# Nanobody substitutions at the surface of a CENP-V/GFA domain

The target is a CENP-V/GFA domain-containing protein from Sordariomycetes.

Target sequence: MTTEAGSSATYNAGCHCGHITLSVTLSPPLPEHQVLNCNCSICRSAGYLLVYPEENEVEWHDDSRAKCVNYQFNTKKKDQMFCPKCGVSIGIDFRRLKAEDPKRKAYGISVRTFYGIDLDTLKYKKIDGFNQFPPFGDAVRQDAKSVG

Starting nanobody, numbered sequentially along the chain: QVQLQESGGGLVQPGGSLRLSCAASGFNFIDSKMYWVRQAPEKGLEWVSTISYFYDLTYYKDSVKGRFTVSRDNAKNTLYLQMNSLKPEDAAQYYCAKDRYPPKSKRRAGRGEYWRGQGTQVTVSS

This is the structural model for those sequences.
């Protein structure tokens, strides 16, 4: 049985308190759509499990993109979006990157915000962001040390 | 103008391997999601694999997962499909493909028009 090219699905998503809501369209759908699991400091701290829909694949409800607070670090060219009311991390807005950066067309959205999915069934690609981004270059306080 | 040229097809026995290549020009390759699709005689186009420009994330049709590997070389503007453990049902004309137009508010991956080349034939015979 042949499968048509380009099957897709739309997922509703939001923060815990409902202040931020959006829809995300993925092709292929989950679980075939691979999800990024990066161990760099921001991804570990925010709990990101990311998919990268393009701008036109994300529908923000009730002006929700504008309701997010943006956190920035290091180069300050990526907006880490989170809900100001409940603190839930939504993802990353790449659209302020330089025009030549291929990521500028897209968002990174955490599938932890998707309603009605089973995170344990997803296909993850683990990325060693810790070794790609030296710890001292992240937002972690450079004068702080963990004991043990 | 978008140009895509596939190569590397041929005749193999079941269980054999082939590596397809797709030379791309006329667009910003590094910014583009790229696809492999195939068409068997008297059948429609079938999606096989996608590679994203985000961390080279890859997606596969279930029937080829574990046997096929898509990759890209951005310095050479070239897309690849390594096909291992080929089966008779894999026989088809294989095309590399790119979405034809910029994204709009409604996203339908694989629904819109594709740019594709002339394809390369893969034949698997016992």
């Amino acid at each position: 049985m042949t499968t048509e090219a380009g099957s897709s699905a739309t997922y509703n998503a939001g923060c815990h308190c409902g202040h931020i809501t959006l829809s995300v369209t993925l092709s292929p759908p989950l679980p075939e759509h691979q999800v990024l699991n990066c161990n760099c400091s921001i991804c570990r701290s925010a709990g990101y499990l990311l998919v990268y829909p393009e701008e036109n694949e994300v529908e923000w409800h009730d002006d929700s993109r504008a309701k997010c607070v943006n956190y920035q670090f290091n180069t300050k060219k990526k907006d880490q979006m989170f809900c100001p009311k409940c603190g839930v991390s939504i993802g990353i807005d790449f659209r302020r990157l330089k025009a030549e950066d291929p990521k500028r067309k897209a968002y990174g959205i955490s599938v932890r915000t998707f309603y009605g999915i089973d995170l344990d069934t997803l296909k993850y690609k683990k990325i060693d962001g810790f070794n790609q981004f030296p710890p001292f270059g992240d937002a972690v306080r450079q004068d702080a040390k963990s004991v043990g | 103008q978008v140009q895509l040229q596939e190569s590397g097809g041929g005749l193999v026995q079941p269980g054999g391997s082939l590596r397809l290549s797709c030379a791309a020009s006329g667009f910003n390759f590094i910014d583009s999601k790229m696809y492999w699709v195939r068409q068997a005689p008297e059948k429609g186009l079938e999606w096989v694999s996608t590679i994203s420009y985000f961390y080279d994330l890859t997606y596969y049709k279930d029937s080829v997962k574990g046997r096929f590997t898509v990759s890209r070389d951005n310095a050479k503007n070239t897309l690849y499909l390594q096909m291992n453990s080929l089966k008779p049902e894999d026989a088809a004309q294989y095309y590399c493909a790119k979405d034809r137009y910029p994204p709009k508010s409604k996203r339908r991956a694989g629904r819109g028009e594709y740019w594709r080349g002339q394809g390369t034939q893969v034949t698997v015979s016992s």

All structures and binding effects here are computed predictions, not measurements.

## The CDR loops

Problem: Binder S105, in CDR3, only grazes target N56. What does S105Q do?

Solution: Predicted binding is stronger, and this mutant becomes the current lead. Q105 hydrogen-bonds to target N56 through its backbone, so glutamine may help by adjusting the loop.

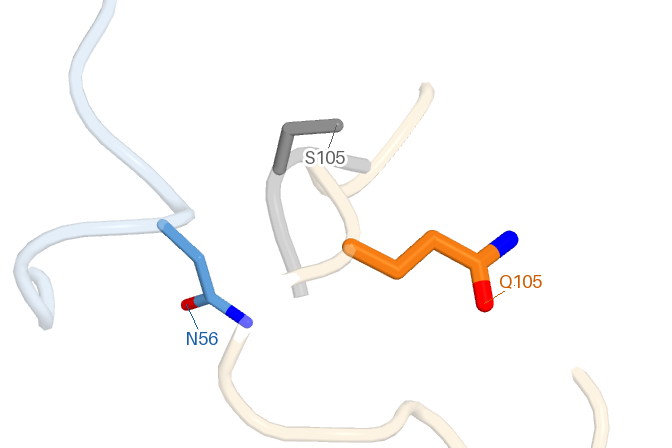
S105Q beside target N56, with the old side chain gray, the new one orange and the target blue. Each close-up shows one of several predicted models, with close polar atoms joined by dashes; the text counts only contacts that most of the models share.

Problem: In CDR1, D31 rests against target P102 and K105, forms a salt bridge with R104 and makes a backbone hydrogen bond to K105. How does D31S fare?

Solution: Predicted binding is much weaker, and the mutant cannot be placed reliably on the target. Neutral serine probably cannot replace an acid beside this basic patch.

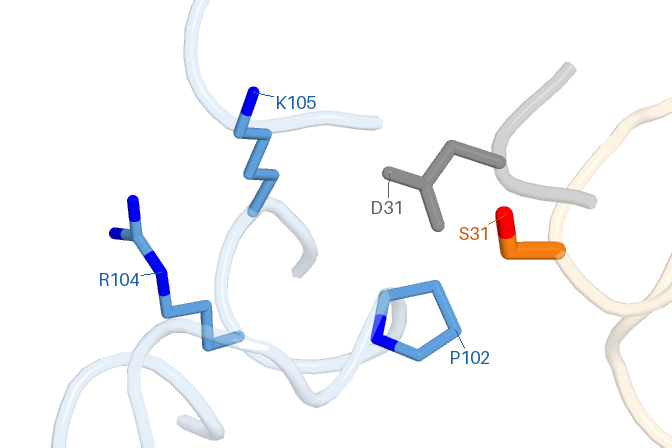
D31S with target P102, R104 and K105.

Problem: R107 of CDR3 lies against target N56 and E57, pairs with the charge of E57, and hydrogen-bonds through its backbone to T25 and N56. What follows from R107Y?

Solution: The result is far weaker predicted binding, with no dependable model of the complex. Tyrosine cannot form the salt bridge, and its rigid ring may fit poorly.

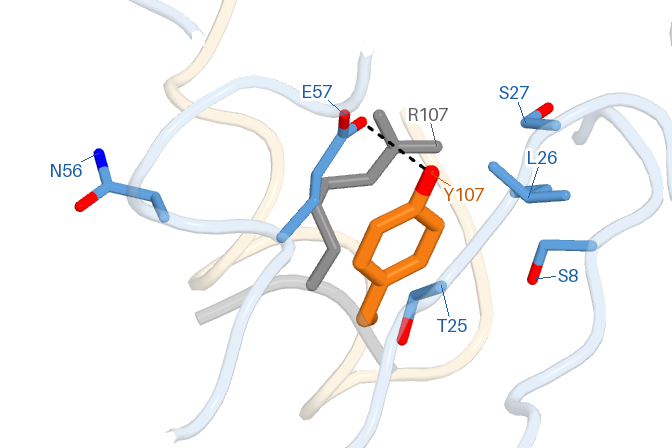
R107Y near target T25, N56 and E57.

Problem: The backbone of G110, in CDR3, hydrogen-bonds to target S8. What is the effect of G110S?

Solution: Predicted binding becomes much weaker, leaving the binder's position uncertain. This close backbone pairing may need glycine's small size or its unusual backbone angles.

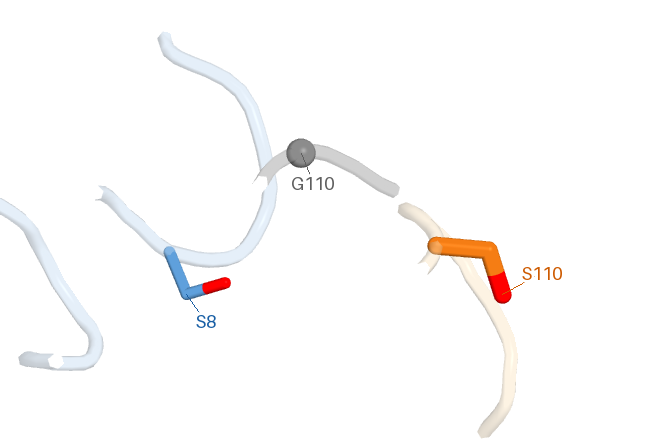
G110S laid onto the current lead's pose, beside target S8.

Problem: F54 of CDR2 nestles among target Y52, F94, K103 and A106. How does F54R compare?

Solution: This mutant has far weaker predicted binding and no convincing bound arrangement. The likely cost is putting a positive charge into a largely hydrophobic site bordered by lysine.

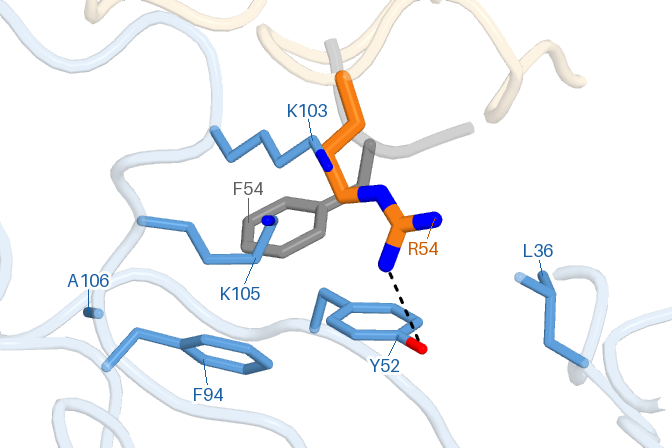
F54R among target Y52, F94, K103 and A106.

## CDR1 and the far end of CDR3

Problem: K33 in CDR1 forms a salt bridge with target E57. What happens with K33R?

Solution: Predicted binding is stronger, so the current lead takes on K33R. The salt bridge persists, while elsewhere binder L45 and Y114 meet target T3, and binder W115 meets target M1. Arginine's broader charged group may hold the same partner while letting the binder settle differently.

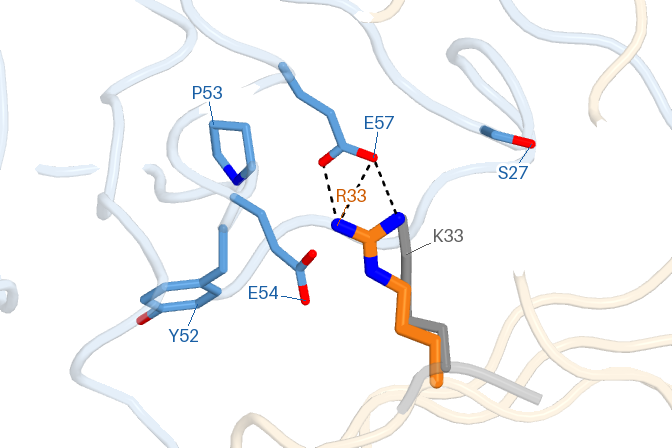
K33R with target Y52, E54 and E57.

Problem: Binder R107 still contacts target N56 and forms a salt bridge with E57. What does R107E do?

Solution: Binding is predicted to be weaker. E107 has no lasting target contact, and binder D31 loses a salt bridge to target K105. Together with the tyrosine mutant, this suggests that a positive charge matters beside target E57.

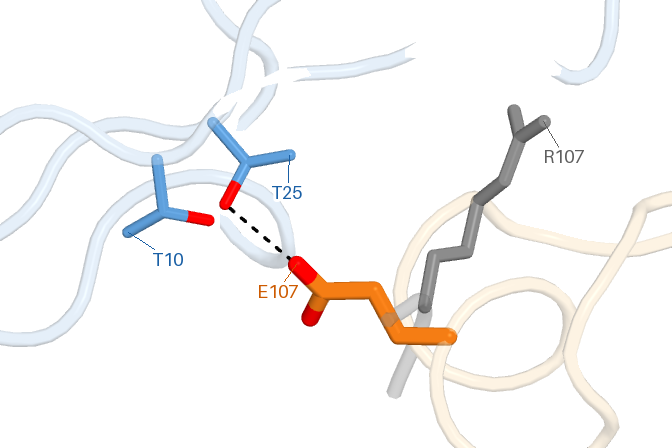
R107E near target T10 and T25, with the old binder laid onto the new pose.

Problem: Y114 of CDR3 lies along target T3, E4 and A5, hydrogen-bonding to the backbones of T3 and A5. How does Y114Q fare?

Solution: The substitution gives weaker predicted binding. Q114 merely brushes target A5, and binder Q105 and K106 lose contacts with target N56. Polar glutamine probably offers the target's N-terminus a poorer surface to rest on.

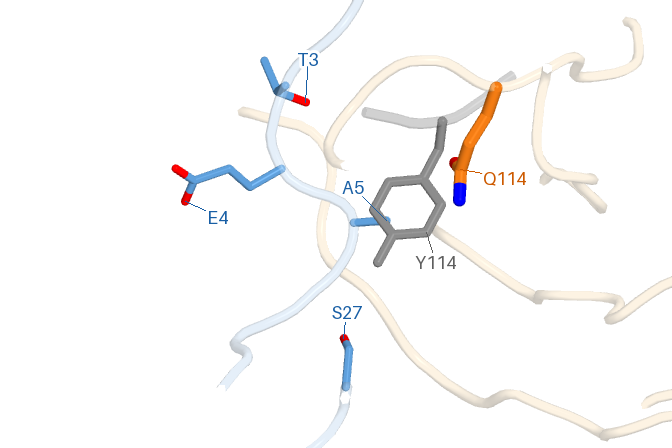
Y114Q beside target T3, E4 and A5.

Problem: R111, also in CDR3, leans on target E4. What comes of R111H?

Solution: Predicted binding is about the same, and the current lead keeps arginine. H111 has no persistent target partner, suggesting that the contact with E4 contributes little in this design.

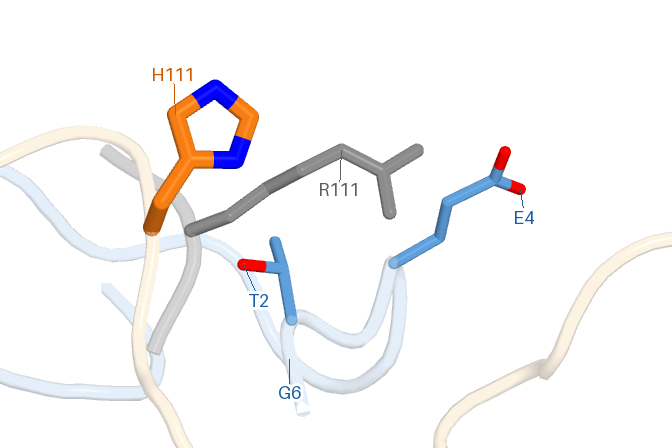
R111H with target T2, E4 and G6.

Problem: Binder D31 now forms salt bridges with both target R104 and K105, and still touches P102. How does D31R compare?

Solution: Predicted binding comes out weaker. R31 hydrogen-bonds to the backbones of target A99 and E100 and touches E100 and P102, but the salt bridges are gone. As with serine, losing the negative charge is the likely cost.

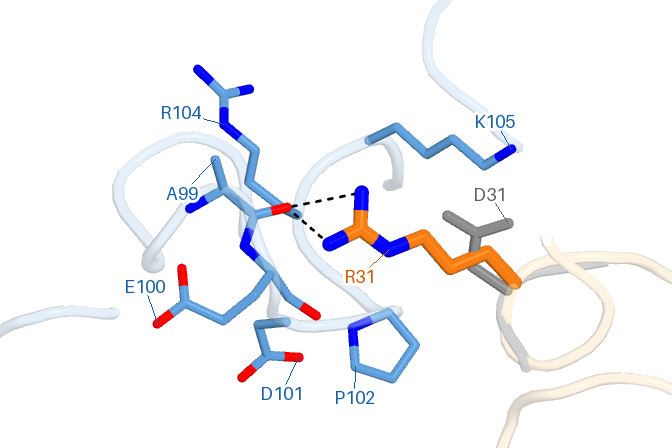
D31R near target A99, E100, P102, R104 and K105.

## The CDR2 flank and neighboring loops

Problem: Y59 of CDR2 contacts target P28, E32, H33 and Q34, with a hydrogen bond to H33. What is the effect of Y59H?

Solution: Stronger predicted binding makes this mutant the current lead. H59 stays against target P28, H33 and Q34 and now hydrogen-bonds to the backbone of Q34. Binder K65 rests on target K123 without the former close approach of like charges. The smaller ring may allow a better fit along this edge.

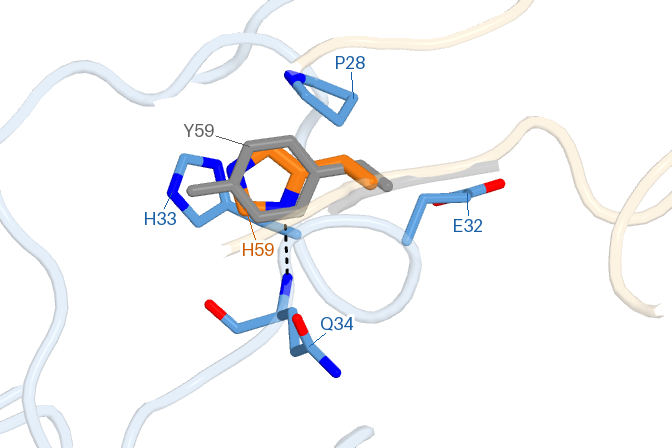
Y59H with target P28, E32, H33 and Q34.

Problem: The binder's own P102, in CDR3, makes a backbone hydrogen bond to target N56. What happens with P102S?

Solution: Predicted binding hardly changes, and proline stays. Serine preserves that bond, although neighboring binder P103 loses its own bond to target N56. The proline ring appears dispensable.

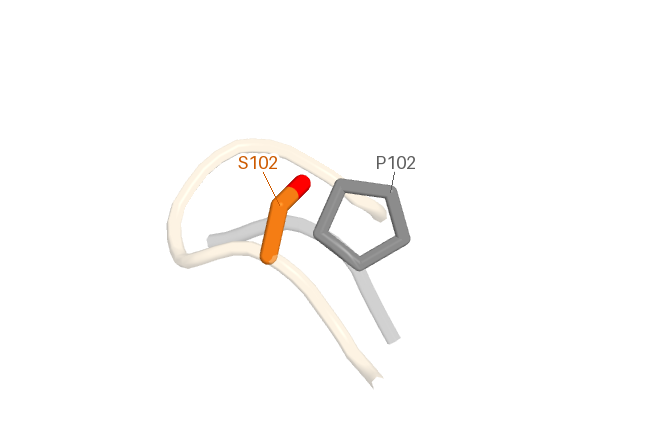
P102S, with no target residue close enough to be drawn.

Problem: In the current lead, binder Y114 rests only on target A5. What does Y114L do?

Solution: The mutant roughly matches the current lead in predicted binding and is not kept. L114 only skims target M1 and A5. Hydrophobic bulk may matter here, though the sparse contacts do not explain why leucine is tolerated and glutamine is not.

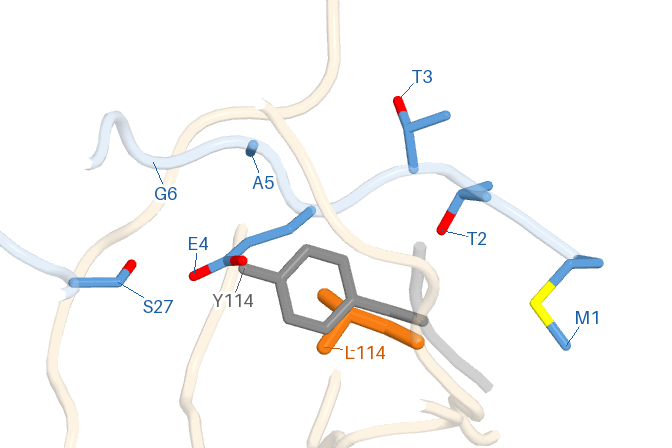
Y114L near target M1, T3, E4 and A5.

Problem: Binder R33 forms a salt bridge with target E57, touches E54 and hydrogen-bonds to the backbone of Y52. What follows from R33N?

Solution: Predicted binding is weaker. N33 holds no stable target contact, and binder D31 loses its salt bridge to target K105. Asparagine presumably lacks the reach and charge that lysine and arginine share.

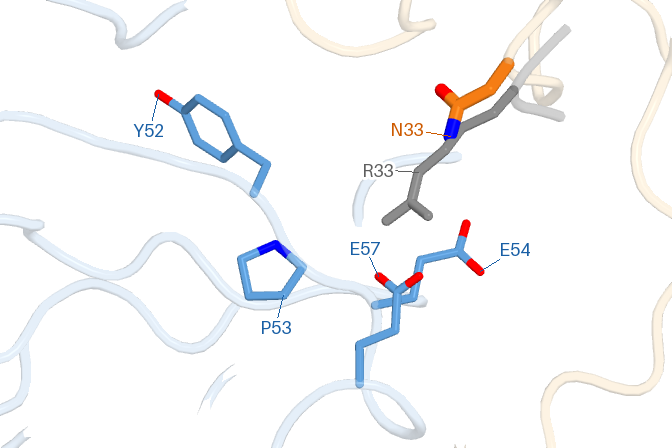
R33N with target Y52, P53, E54 and E57.

Problem: K106 of CDR3 touches target N56 and hydrogen-bonds to the backbone of V58. How does K106L fare?

Solution: There is little change in predicted binding, so lysine remains. L106 lies against target E59 instead, perhaps making up for the lost contacts.

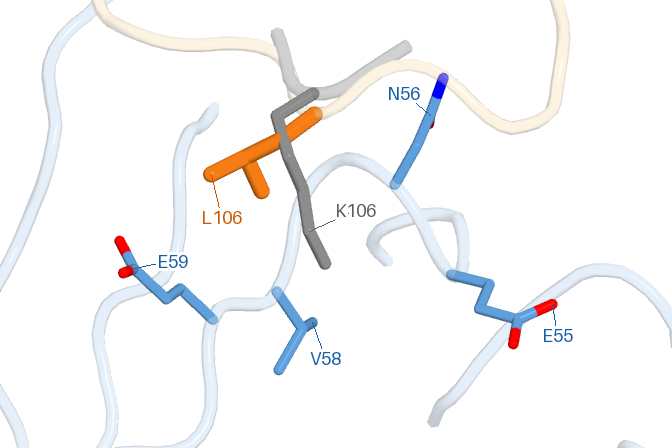
K106L beside target N56, V58 and E59.

Problem: T58 in CDR2 uses its backbone to hydrogen-bond to target Q34. What comes of T58V?

Solution: Predicted binding stays about level, and the substitution is not carried forward. Similarly shaped valine keeps the bond, suggesting that threonine's hydroxyl is unnecessary.

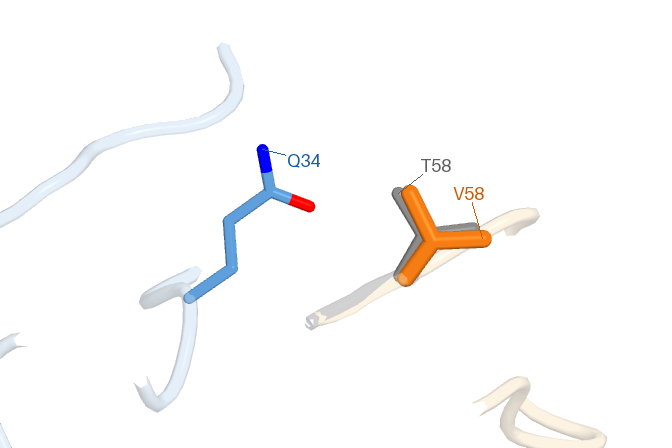
T58V beside target Q34.

## The target's N-terminus and the loop around P28

Problem: G112 of CDR3 makes only glancing contact with target T2, T3, E4 and A5. What does G112I do?

Solution: Binding is predicted to be stronger, and G112I joins the current lead. I112 makes a backbone-to-backbone hydrogen bond with target A5 and sits against S7 and S27. Isoleucine probably fills space that glycine leaves empty, outweighing a new close approach of like charges between binder E113 and target E4.

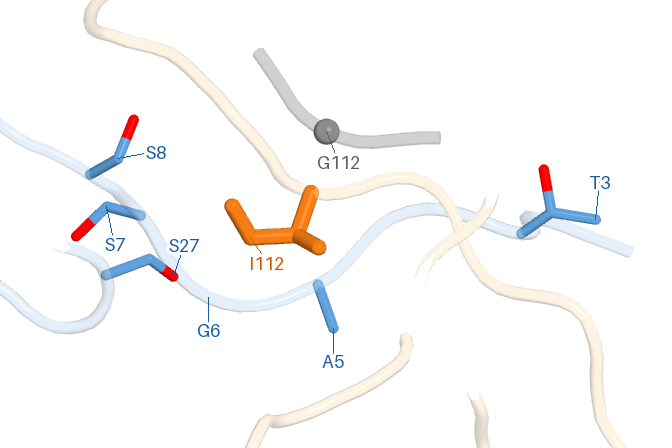
G112I with target A5, S7 and S27.

Problem: Binder H59 lies against target P28, H33 and Q34 and hydrogen-bonds to the backbone of Q34. How does H59T compare?

Solution: This mutant shows weaker predicted binding. T59 touches target P28 and E32 and bonds to the backbone of E32, but loses H33 and Q34. The charges of binder K65 and target K123 also draw close again. A ring, whether histidine or tyrosine, seems to span this site better.

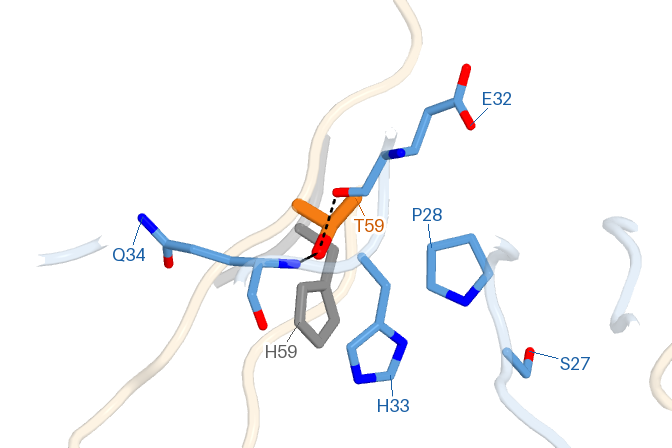
H59T with target P28, E32, H33 and Q34.

## The whole interface

The best design overall carries K33R/Y59H/S105Q/G112I. Its predicted binding is much stronger than that of the starting nanobody, and its interface is modelled with confidence.

Final sequence: QVQLQESGGGLVQPGGSLRLSCAASGFNFIDSRMYWVRQAPEKGLEWVSTISYFYDLTHYKDSVKGRFTVSRDNAKNTLYLQMNSLKPEDAAQYYCAKDRYPPKQKRRAGRIEYWRGQGTQVTVSS

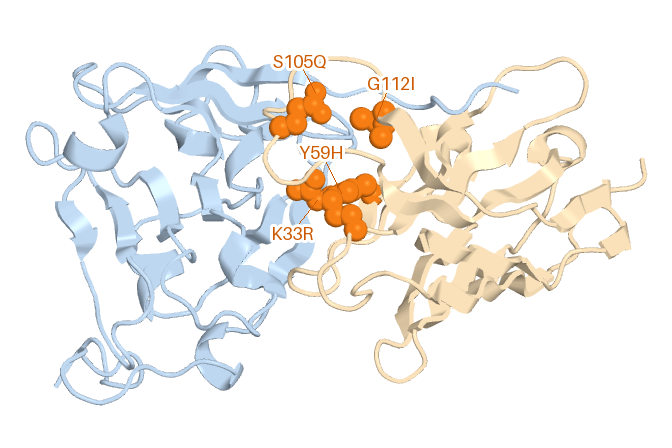
The final complex, with the target pale blue, the binder pale orange and the side chains of K33R/Y59H/S105Q/G112I as orange spheres.

The predictions favor matched charges: aspartate at binder position 31 beside target R104 and K105, and arginines at binder positions 33 and 107 facing target E57. In CDR2 they favor phenylalanine at 54, against target Y52 and F94, and histidine at 59, against target P28, H33 and Q34.

In CDR3 they favor glutamine at 105, glycine at 110 for backbone pairing with target S8, isoleucine at 112, and tyrosine or leucine at 114. Binder positions 58, 102, 106 and 111 each tolerate the one alternative tried.

The predictions argue against removing or reversing the paired charges, putting arginine at binder position 54, adding a side chain at 110, or trading the rings at 59 and 114 for polar side chains without a ring.